The starting design is a 75-residue helical minibinder against a Bacteroidota general stress protein with an FMN-binding split barrel domain.

Target sequence: MSHIENLSNQEAIDKLKHLAEGADICLFTTALTILPLSTRPMSVSQVDEAGNLWFLSNKSSDKNLHIQADKRVQLFFSNKSKSEFLSVYGDASLFDNNRQKAEELWSPIAKAWFPGGLDDPELSVICVAPTEAYYWDTKHNKAITFFNVLAKAVKGENADDEGVQGKINVQIAEGFEP

Starting design: SDAARAFELFQRMIDLGKQHKRVRARIAEGDGEDPAALEARAEQLERDIFEANRQLREVIERSGDPLKNWFEPNQ

Predicted structure:
């Protein structure tokens, strides 16, 4: 008998953040309706308080072109040393004109990738809003499902133009093997 | 293999970036240790990151299309 447990939005976000940032590197898969799948390793730069996963990328990259055509992406994180694994399905958006977010994500690694700095013409910011995630933590042997996660990047505007938070619904199915 | 080496270099860059963040946090907090040594450590980490990226680009370039698609040029 599977056990289904609804986590609070905060608990689900905290778990997602722990697993994603703990693994650091994911396989980032785009163009999900085209075989063979298009995937590459990417480092998650940040998981924000709304559960969005943020990445830096090249505007001219295949992944960016794919996202423009089809926003759906699949991310796989693996932390073998801790036996922790995470699968995230979500919607990707391009936030290339958001200088504040780019500054927040900036690092020596970003400087190495983008010699033009924050004004580098290839600098792209990708936001992945999760809609469904599953994880395996061999200490607990659980899988968690997020449903209906929709999050927008916070805009620097006031009043009626605040970000919209989606619902996070989590179901846990025990007994799954990784 | 070139794929294994490229992934190794990518992971090394990420690990170095985490170390750099920790050192910069200590500098910013005015940790009571030797500030010149901390700054030198941060600068060395930055050089190591750049070198790892250079090596990663070299592996991608010599390996051709399959590996190129895995590690798209990031600036």
């Amino acid at each position: 008998m599977s056990h289904i447990e609804n986590l609070s939005n905060q608990e689900a976000i905290d778990k997602l953040k722990h697993l994603a940032e703990g693994a650091d590197i994911c396989l980032f898969t785009t163009a999900l309706t085209i075989l063979p799948l298009s995937t590459r390793p990417m480092s998650v730069s940040q998981v924000d308080e709304a559960g969005n996963l943020w990445f830096l990328s090249n505007k001219s990259s295949d992944k960016n072109l794919h996202i423009q055509a089809d926003k759906r992406v699949q991310l796989f994180f693996s932390n073998k040393s801790k036996s922790e694994f995470l699968s995230v399905y979500g919607d990707a958006s391009l936030f290339d004109n958001n200088r504040q977010k780019a500054e927040e994500l900036w690092s020596p690694i970003a400087k190495a990738w983008f010699p033009g700095g924050l004004d580098d013409p290839e600098l792209s910011v990708i936001c992945v809003a999760p809609t469904e995630a599953y994880y395996w933590d061999t200490k607990h042997n659980k899988a968690i499902t997020f449903f209906n996660v929709l999050a927008k990047a916070v805009k620097g505007e006031n009043a009626d133009d605040e970000g919209v938070q989606g619902k996070i619904n989590v179901q846990i199915a025990e007994g799954f093997e990784p | 293999s070139d794929a294994a080496r490229a992934f190794e270099l990518f992971q090394r860059m990420i690990d170095l970036g985490k170390q750099h963040k920790r050192v910069r946090a200590r500098i910013a907090e005015g940790d009571g240790e030797d500030p010149a040594a901390l700054e030198a450590r941060a600068e060395q980490l930055e050089r190591d990151i750049f070198e790892a990226n250079r090596q990663l680009r070299e592996v991608i370039e010599r390996s051709g299309d399959p590996l190129k698609n895995w590690f798209e040029p990031n600036q």

Helix 1 lies across the target's strand residues Ile25, Pro41, Met42 and Ser43, and also reaches Asp24 and Trp113. Helix 2 rests against the target helix bearing Pro108, Ile109 and Ala112. Helix 3 covers the target's Leu27 and Pro41, and the tail that follows extends to Asn58, Ser61, Asp62, Lys63 and Trp113.

All structures and binding effects here are computed, not measured. Mutations are in the binder, and each design is compared with its parent, the best design up to that point.

## Design 1: F71E

The predicted affinity with F71E falls far below the parent's. Phe71 in helix 3 packs against the target's Pro41, whereas the glutamate variant has no reliable docked structure. Replacing an aromatic ring with a charge probably removes useful nonpolar contact with the proline.

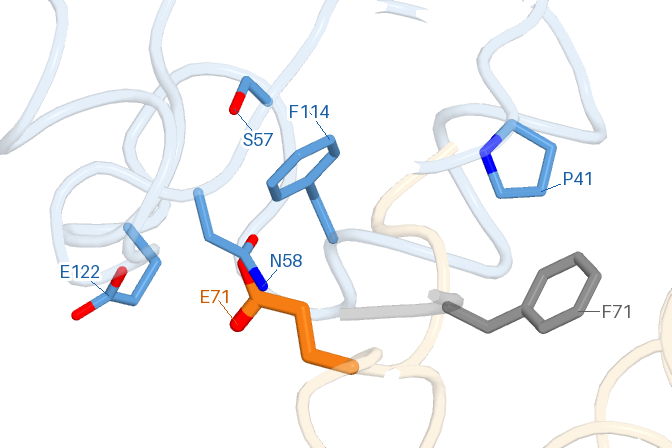
F71E, overlaid on the parent's pose near the target's Pro41, with the old side chain gray, the new one orange and target residues blue. Each close-up shows one of several predicted models, with close polar atoms joined by dashes; only those that persist from model to model count as bonds in the text.

## Design 2: E72D

With E72D, the binder likely ranks alongside the parent, which is kept. The tail's Glu72 touches the target's Ser61 and forms a salt bridge with Lys63, but also lies near the like-charged Asp62. The shorter aspartate holds no steady contact. New contacts from Pro73 to the target's Trp113 and from Gln75 to its Ser61 may compensate.

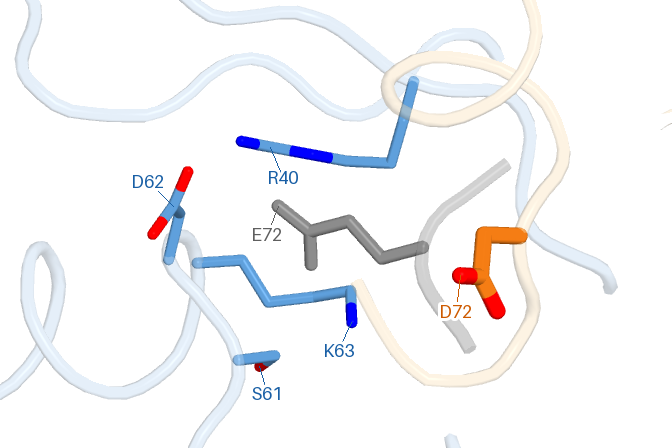
E72D with the target's Arg40, Ser61, Asp62 and Lys63.

## Design 3: F10G and F50L

The F10G/F50L variant is predicted to bind far less tightly than the parent, and cannot be placed with confidence. Phe10 in helix 1 spans the target's Ile25, Pro41, Met42, Ser43 and Trp113, while Phe50 in helix 2 meets Lys111 and Ala112. Glycine gives up that broad packing and tends to destabilize helices, making it the likelier culprit, though the mutations are not tested separately.

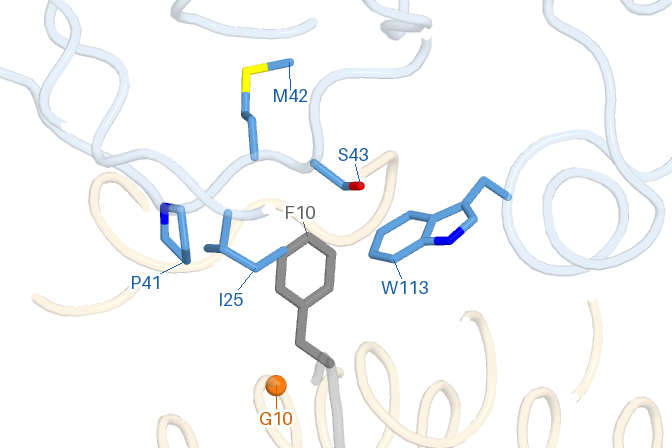
F10G with the target's Ile25, Pro41, Met42, Ser43 and Trp113.

## Design 4: I14K and K18R

The computed affinity conferred by I14K and K18R trails the parent's, and the binding mode is uncertain. In the parent's helix 1, Ile14 packs against the target's Asp24, Ile25 and Ser43, and Lys18 pairs with Asp24. Arginine keeps the positive charge, so losing the branched hydrophobic side chain at position 14 seems the more plausible cause.

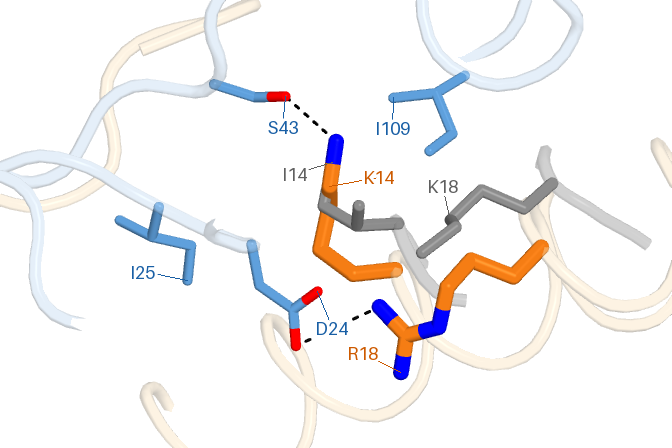
I14K and K18R with the target's Asp24, Ile25, Ser43 and Ile109.

## Design 5: E46I and N74K

With E46I and N74K, the binder is expected to rank below the parent. Glu46 in helix 2 touches the target's Pro108, and the tail's Asn74 touches Trp113. Both mutations make the binder more positive, but without a dependable model of the complex, contacts cannot explain the loss.

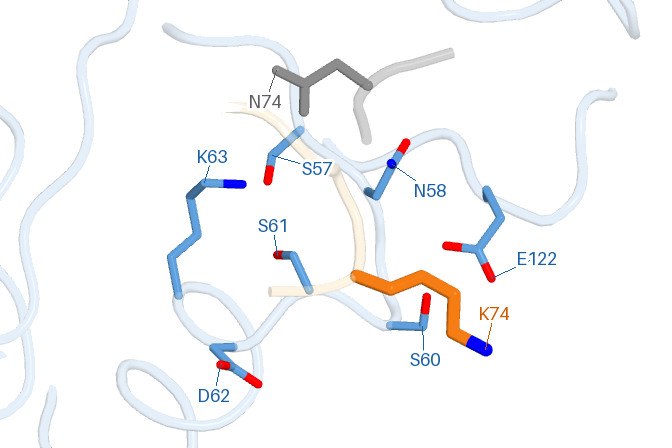
N74K, overlaid on the parent's pose near the target's Asn58, Ser61, Asp62 and Lys63.

## Design 6: F7M and M13E

The F7M/M13E variant is predicted to bind more tightly than the parent. In helix 1, Phe7 reaches only the target's Pro41, whereas the flexible Met7 reaches Ile25 too. Met13 packs on the target's Trp113, and Glu13 instead hydrogen-bonds to it, a suitable role for a carboxylate beside an indole NH. The binder's Leu56 and Phe71 also gain contact with Trp113 as Phe10 loses it. Either mutation could account for the gain, and both carry forward in the new parent.

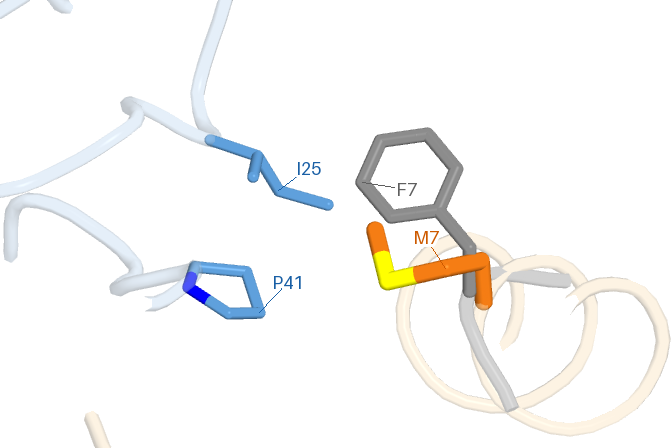
F7M with the target's Ile25 and Pro41.

## Design 7: P73L

The modelled affinity conferred by P73L exceeds the parent's. The tail's Pro73 rests on the target's Asn58, while Leu73 moves onto Trp113, which Phe71 no longer touches. The binder's Glu72 gains a salt bridge to the target's Arg40, and Gln11 a hydrogen bond to Asp24. Leucine suits the indole surface, and removing proline may let the tail settle more favorably. This design becomes the parent.

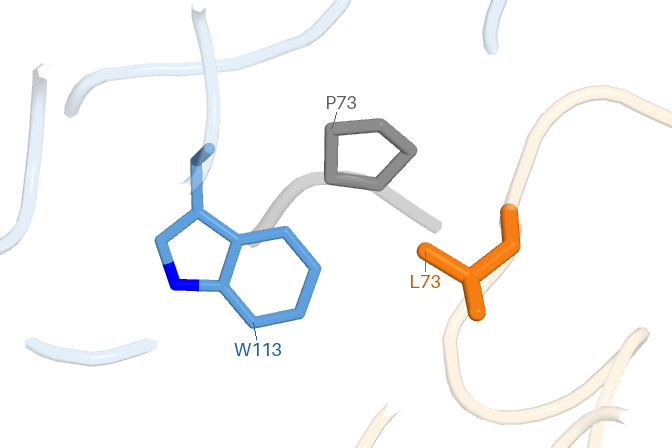
P73L beside the target's Trp113, with the old binder overlaid on the new pose.

## Design 8: E13K and I49V

With E13K and I49V, the binder likely ranks far below the parent, and no trustworthy pose emerges. Lysine cannot accept the hydrogen bond that Glu13 takes from the target's Trp113. Valine is a carbon shorter than Ile49, which packs from helix 2 against the target's Pro108 and Ile109. Either change could be responsible.

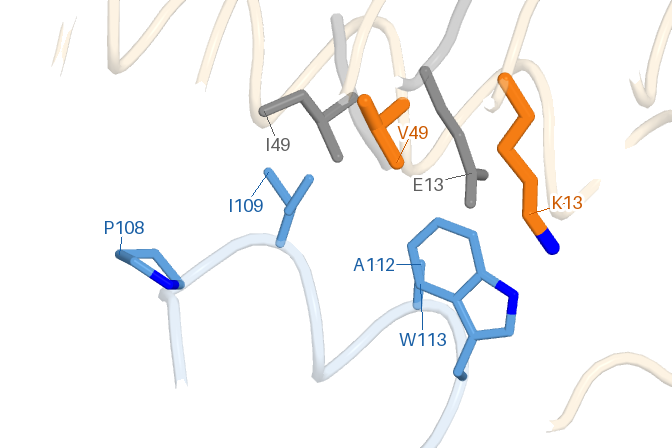
E13K and I49V with the target's Pro108, Ile109, Ala112 and Trp113.

## Design 9: F10M and E72F

The F10M/E72F variant is predicted to bind much less tightly than the parent, with its placement unresolved. Methionine removes the ring that Phe10 lays over the target's strands. Phenylalanine cannot replace the salt bridges from Glu72 to the target's Arg40 and Lys63, or its hydrogen bond to the Lys63 backbone. The cost of each is unknown.

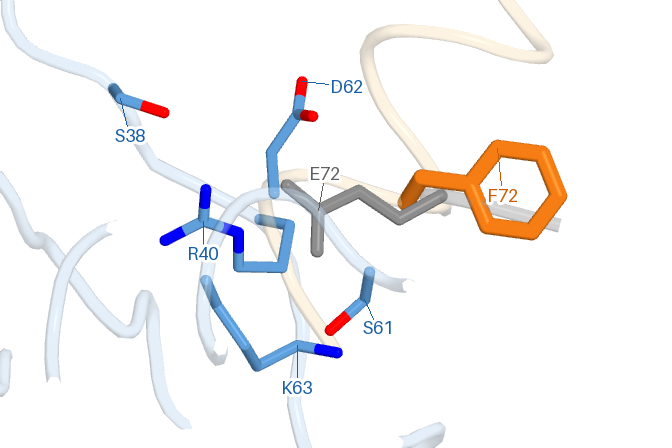
E72F, overlaid on the parent's pose near the target's Arg40, Ser61, Asp62 and Lys63.

## Design 10: W70F

The predicted affinity with W70F roughly equals that of the parent, which stays. Trp70 in helix 3 packs on the target's Leu27 and Pro41 and hydrogen-bonds to the Thr39 backbone. Phe70 gives up that bond and Leu27 but lies against Thr39, Arg40 and Pro41, suggesting that a smaller aromatic ring is enough.

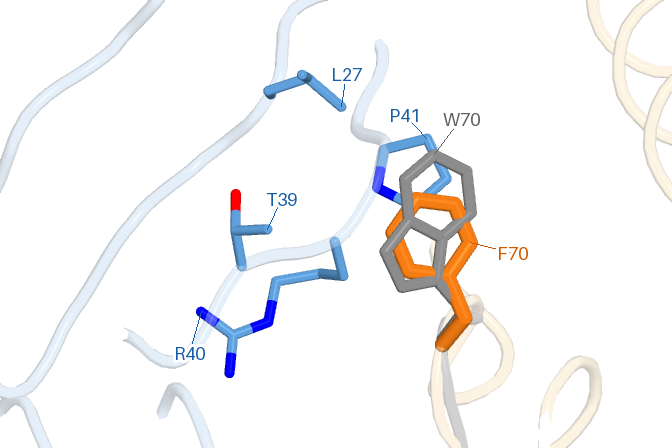
W70F with the target's Leu27, Thr39, Arg40 and Pro41.

## Design 11: R62Q

With R62Q, the binder likely ranks level with the parent. Neither arginine nor glutamine at this helix 2 position makes steady contact with the target, which probably explains the indifference. The mutation is not retained.

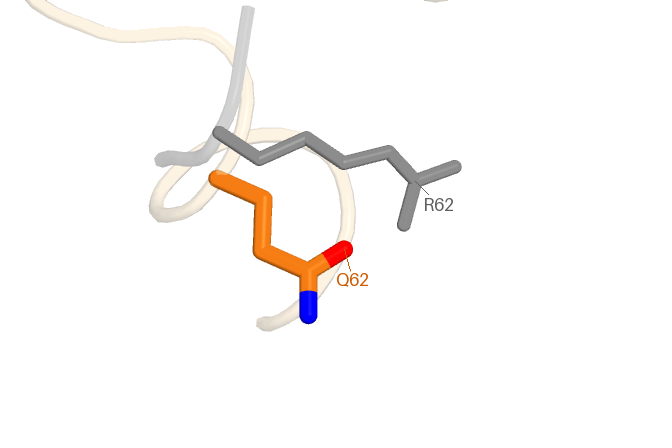
R62Q, with no target residue close enough to be drawn.

## Design 12: H20F and I49V

The H20F/I49V variant is expected to bind far less tightly than the parent. His20 in helix 1 touches the target's Pro108, and Phe20 adds Ile109. Val49 keeps Ile109 but loses Pro108, as does the binder's Glu46, while the binder's Arg57 loses a hydrogen bond to the target's Trp113 backbone. Both designs containing I49V fare much worse, hinting that isoleucine's reach matters, although it is never changed alone.

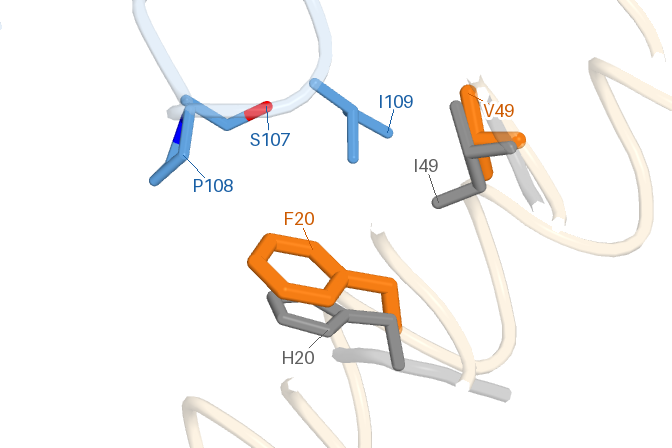
H20F and I49V with the target's Ser107, Pro108 and Ile109.

## Design 13: N53I

The computed affinity conferred by N53I trails the parent's. Asn53 in helix 2 touches only the target's Ala112, whereas Ile53 also reaches Ile109 and Trp113. Meanwhile, helix 1 loses contacts from Phe10, Gln11 and Ile14 to the target's Ser43, Asp24 and Ile25, respectively. The branched side chain may shift the binder, gaining local packing at the expense of the strand interface.

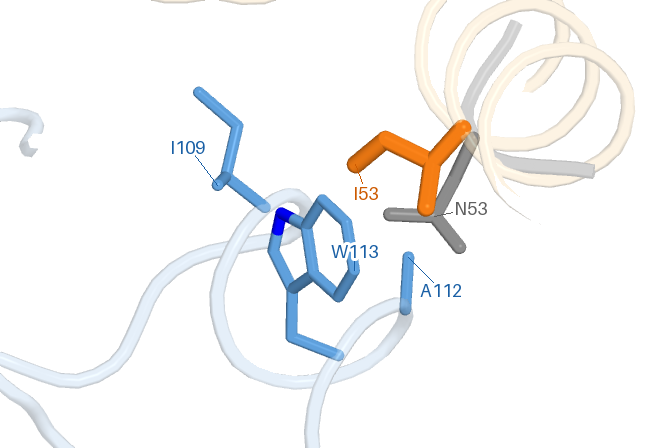
N53I with the target's Ile109, Ala112 and Trp113.

## Design 14: F71N

With F71N, the binder is expected to rank far below the parent, and docking is again inconclusive. Asparagine replaces the ring that packs against the target's Pro41. Since a neutral polar residue fares poorly just as glutamate does, the loss of the large nonpolar side chain is a better explanation than charge alone.

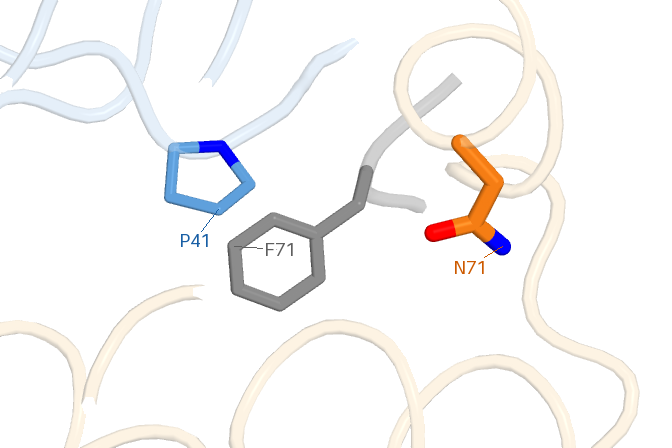
F71N, overlaid on the parent's pose beside the target's Pro41.

## Design 15: Q11M and D15E

The Q11M/D15E variant is predicted to bind less tightly than the parent. Gln11 in helix 1 hydrogen-bonds to the target's Asp24 and packs on Ile25, while Met11 only grazes Ile25. Glu15 escapes the like-charge approach of Asp15 to Asp24 but makes no steady contact. The binder's Met7 and Phe10 also lose some strand packing, so any electrostatic relief appears to be outweighed.

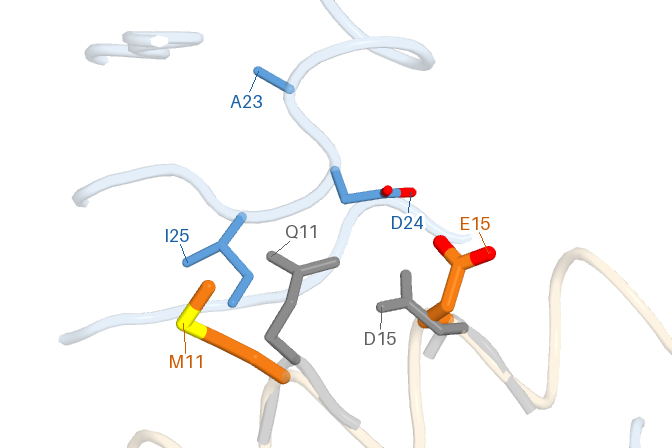
Q11M and D15E with the target's Ala23, Asp24 and Ile25.

## Design 16: W70F and E72D

The predicted affinity conferred by W70F with E72D exceeds the parent's. Phe70 keeps only Pro41 of the tryptophan's target contacts. Asp72 preserves the salt bridges to the target's Arg40 and Lys63 and the hydrogen bond to the Lys63 backbone, and adds another to the Asp62 backbone. The smaller side chains may seat the tail better together. Each made little difference alone, though E72D was tested on an earlier parent. Both are kept.

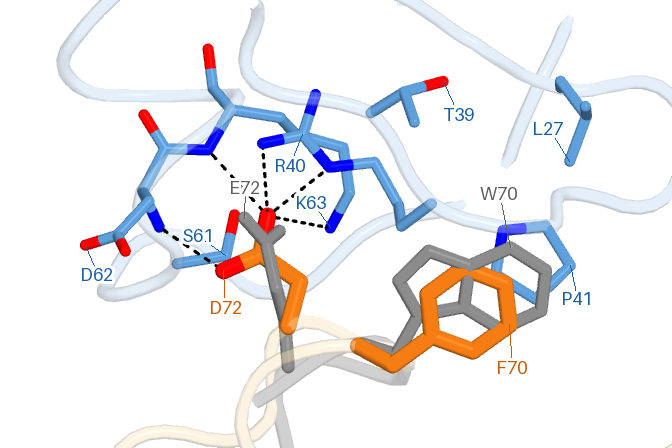
W70F and E72D with the target's Leu27, Thr39, Arg40, Pro41, Ser61, Asp62 and Lys63.

## The resulting design

Design 16 is the best overall, carrying F7M, M13E, W70F, E72D and P73L. It is predicted to bind far better than the starting design, with a confidently modelled interface.

Final sequence: SDAARAMELFQREIDLGKQHKRVRARIAEGDGEDPAALEARAEQLERDIFEANRQLREVIERSGDPLKNFFDLNQ

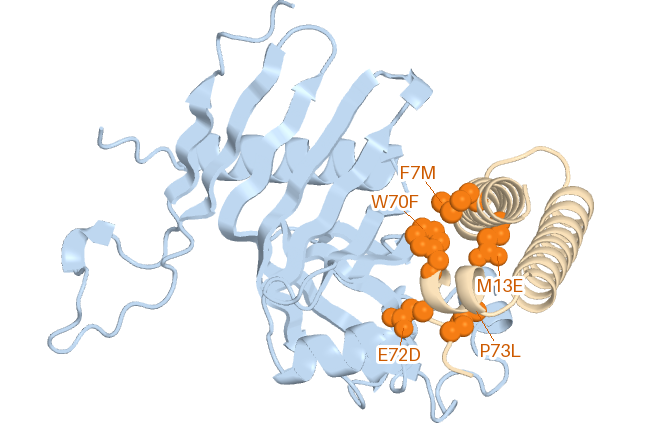
The final complex, with the target pale blue, the binder pale orange and side chains that differ from the start as orange spheres.

## What this target wants

The predictions favor nonpolar cover over the target's Ile25 and Pro41 to Ser43, supplied by the binder's Met7, Phe10, Ile14, Phe71 and an aromatic residue at position 70. Against the target's helix, they favor Ile49 on Pro108 and Ile109, a modest residue such as Asn53 by Ala112, and Leu56 and Arg57 on Trp113. Leucine is preferred to proline at binder position 73, although it holds no steady target contact in the final model.

The favored polar residues have specific partners on the target: Glu13 with Trp113, Gln11 and Lys18 with Asp24, and Asp72 with Arg40, Lys63 and the nearby backbone.

The predictions argue most directly against polar replacements for Phe71 and against isoleucine at position 53, where extra contacts bring no benefit. On the weaker evidence of paired mutations, they also discourage replacing Phe10, shortening Ile49, putting lysine at position 13 or 14, and giving up the polar side chains at positions 11 and 72.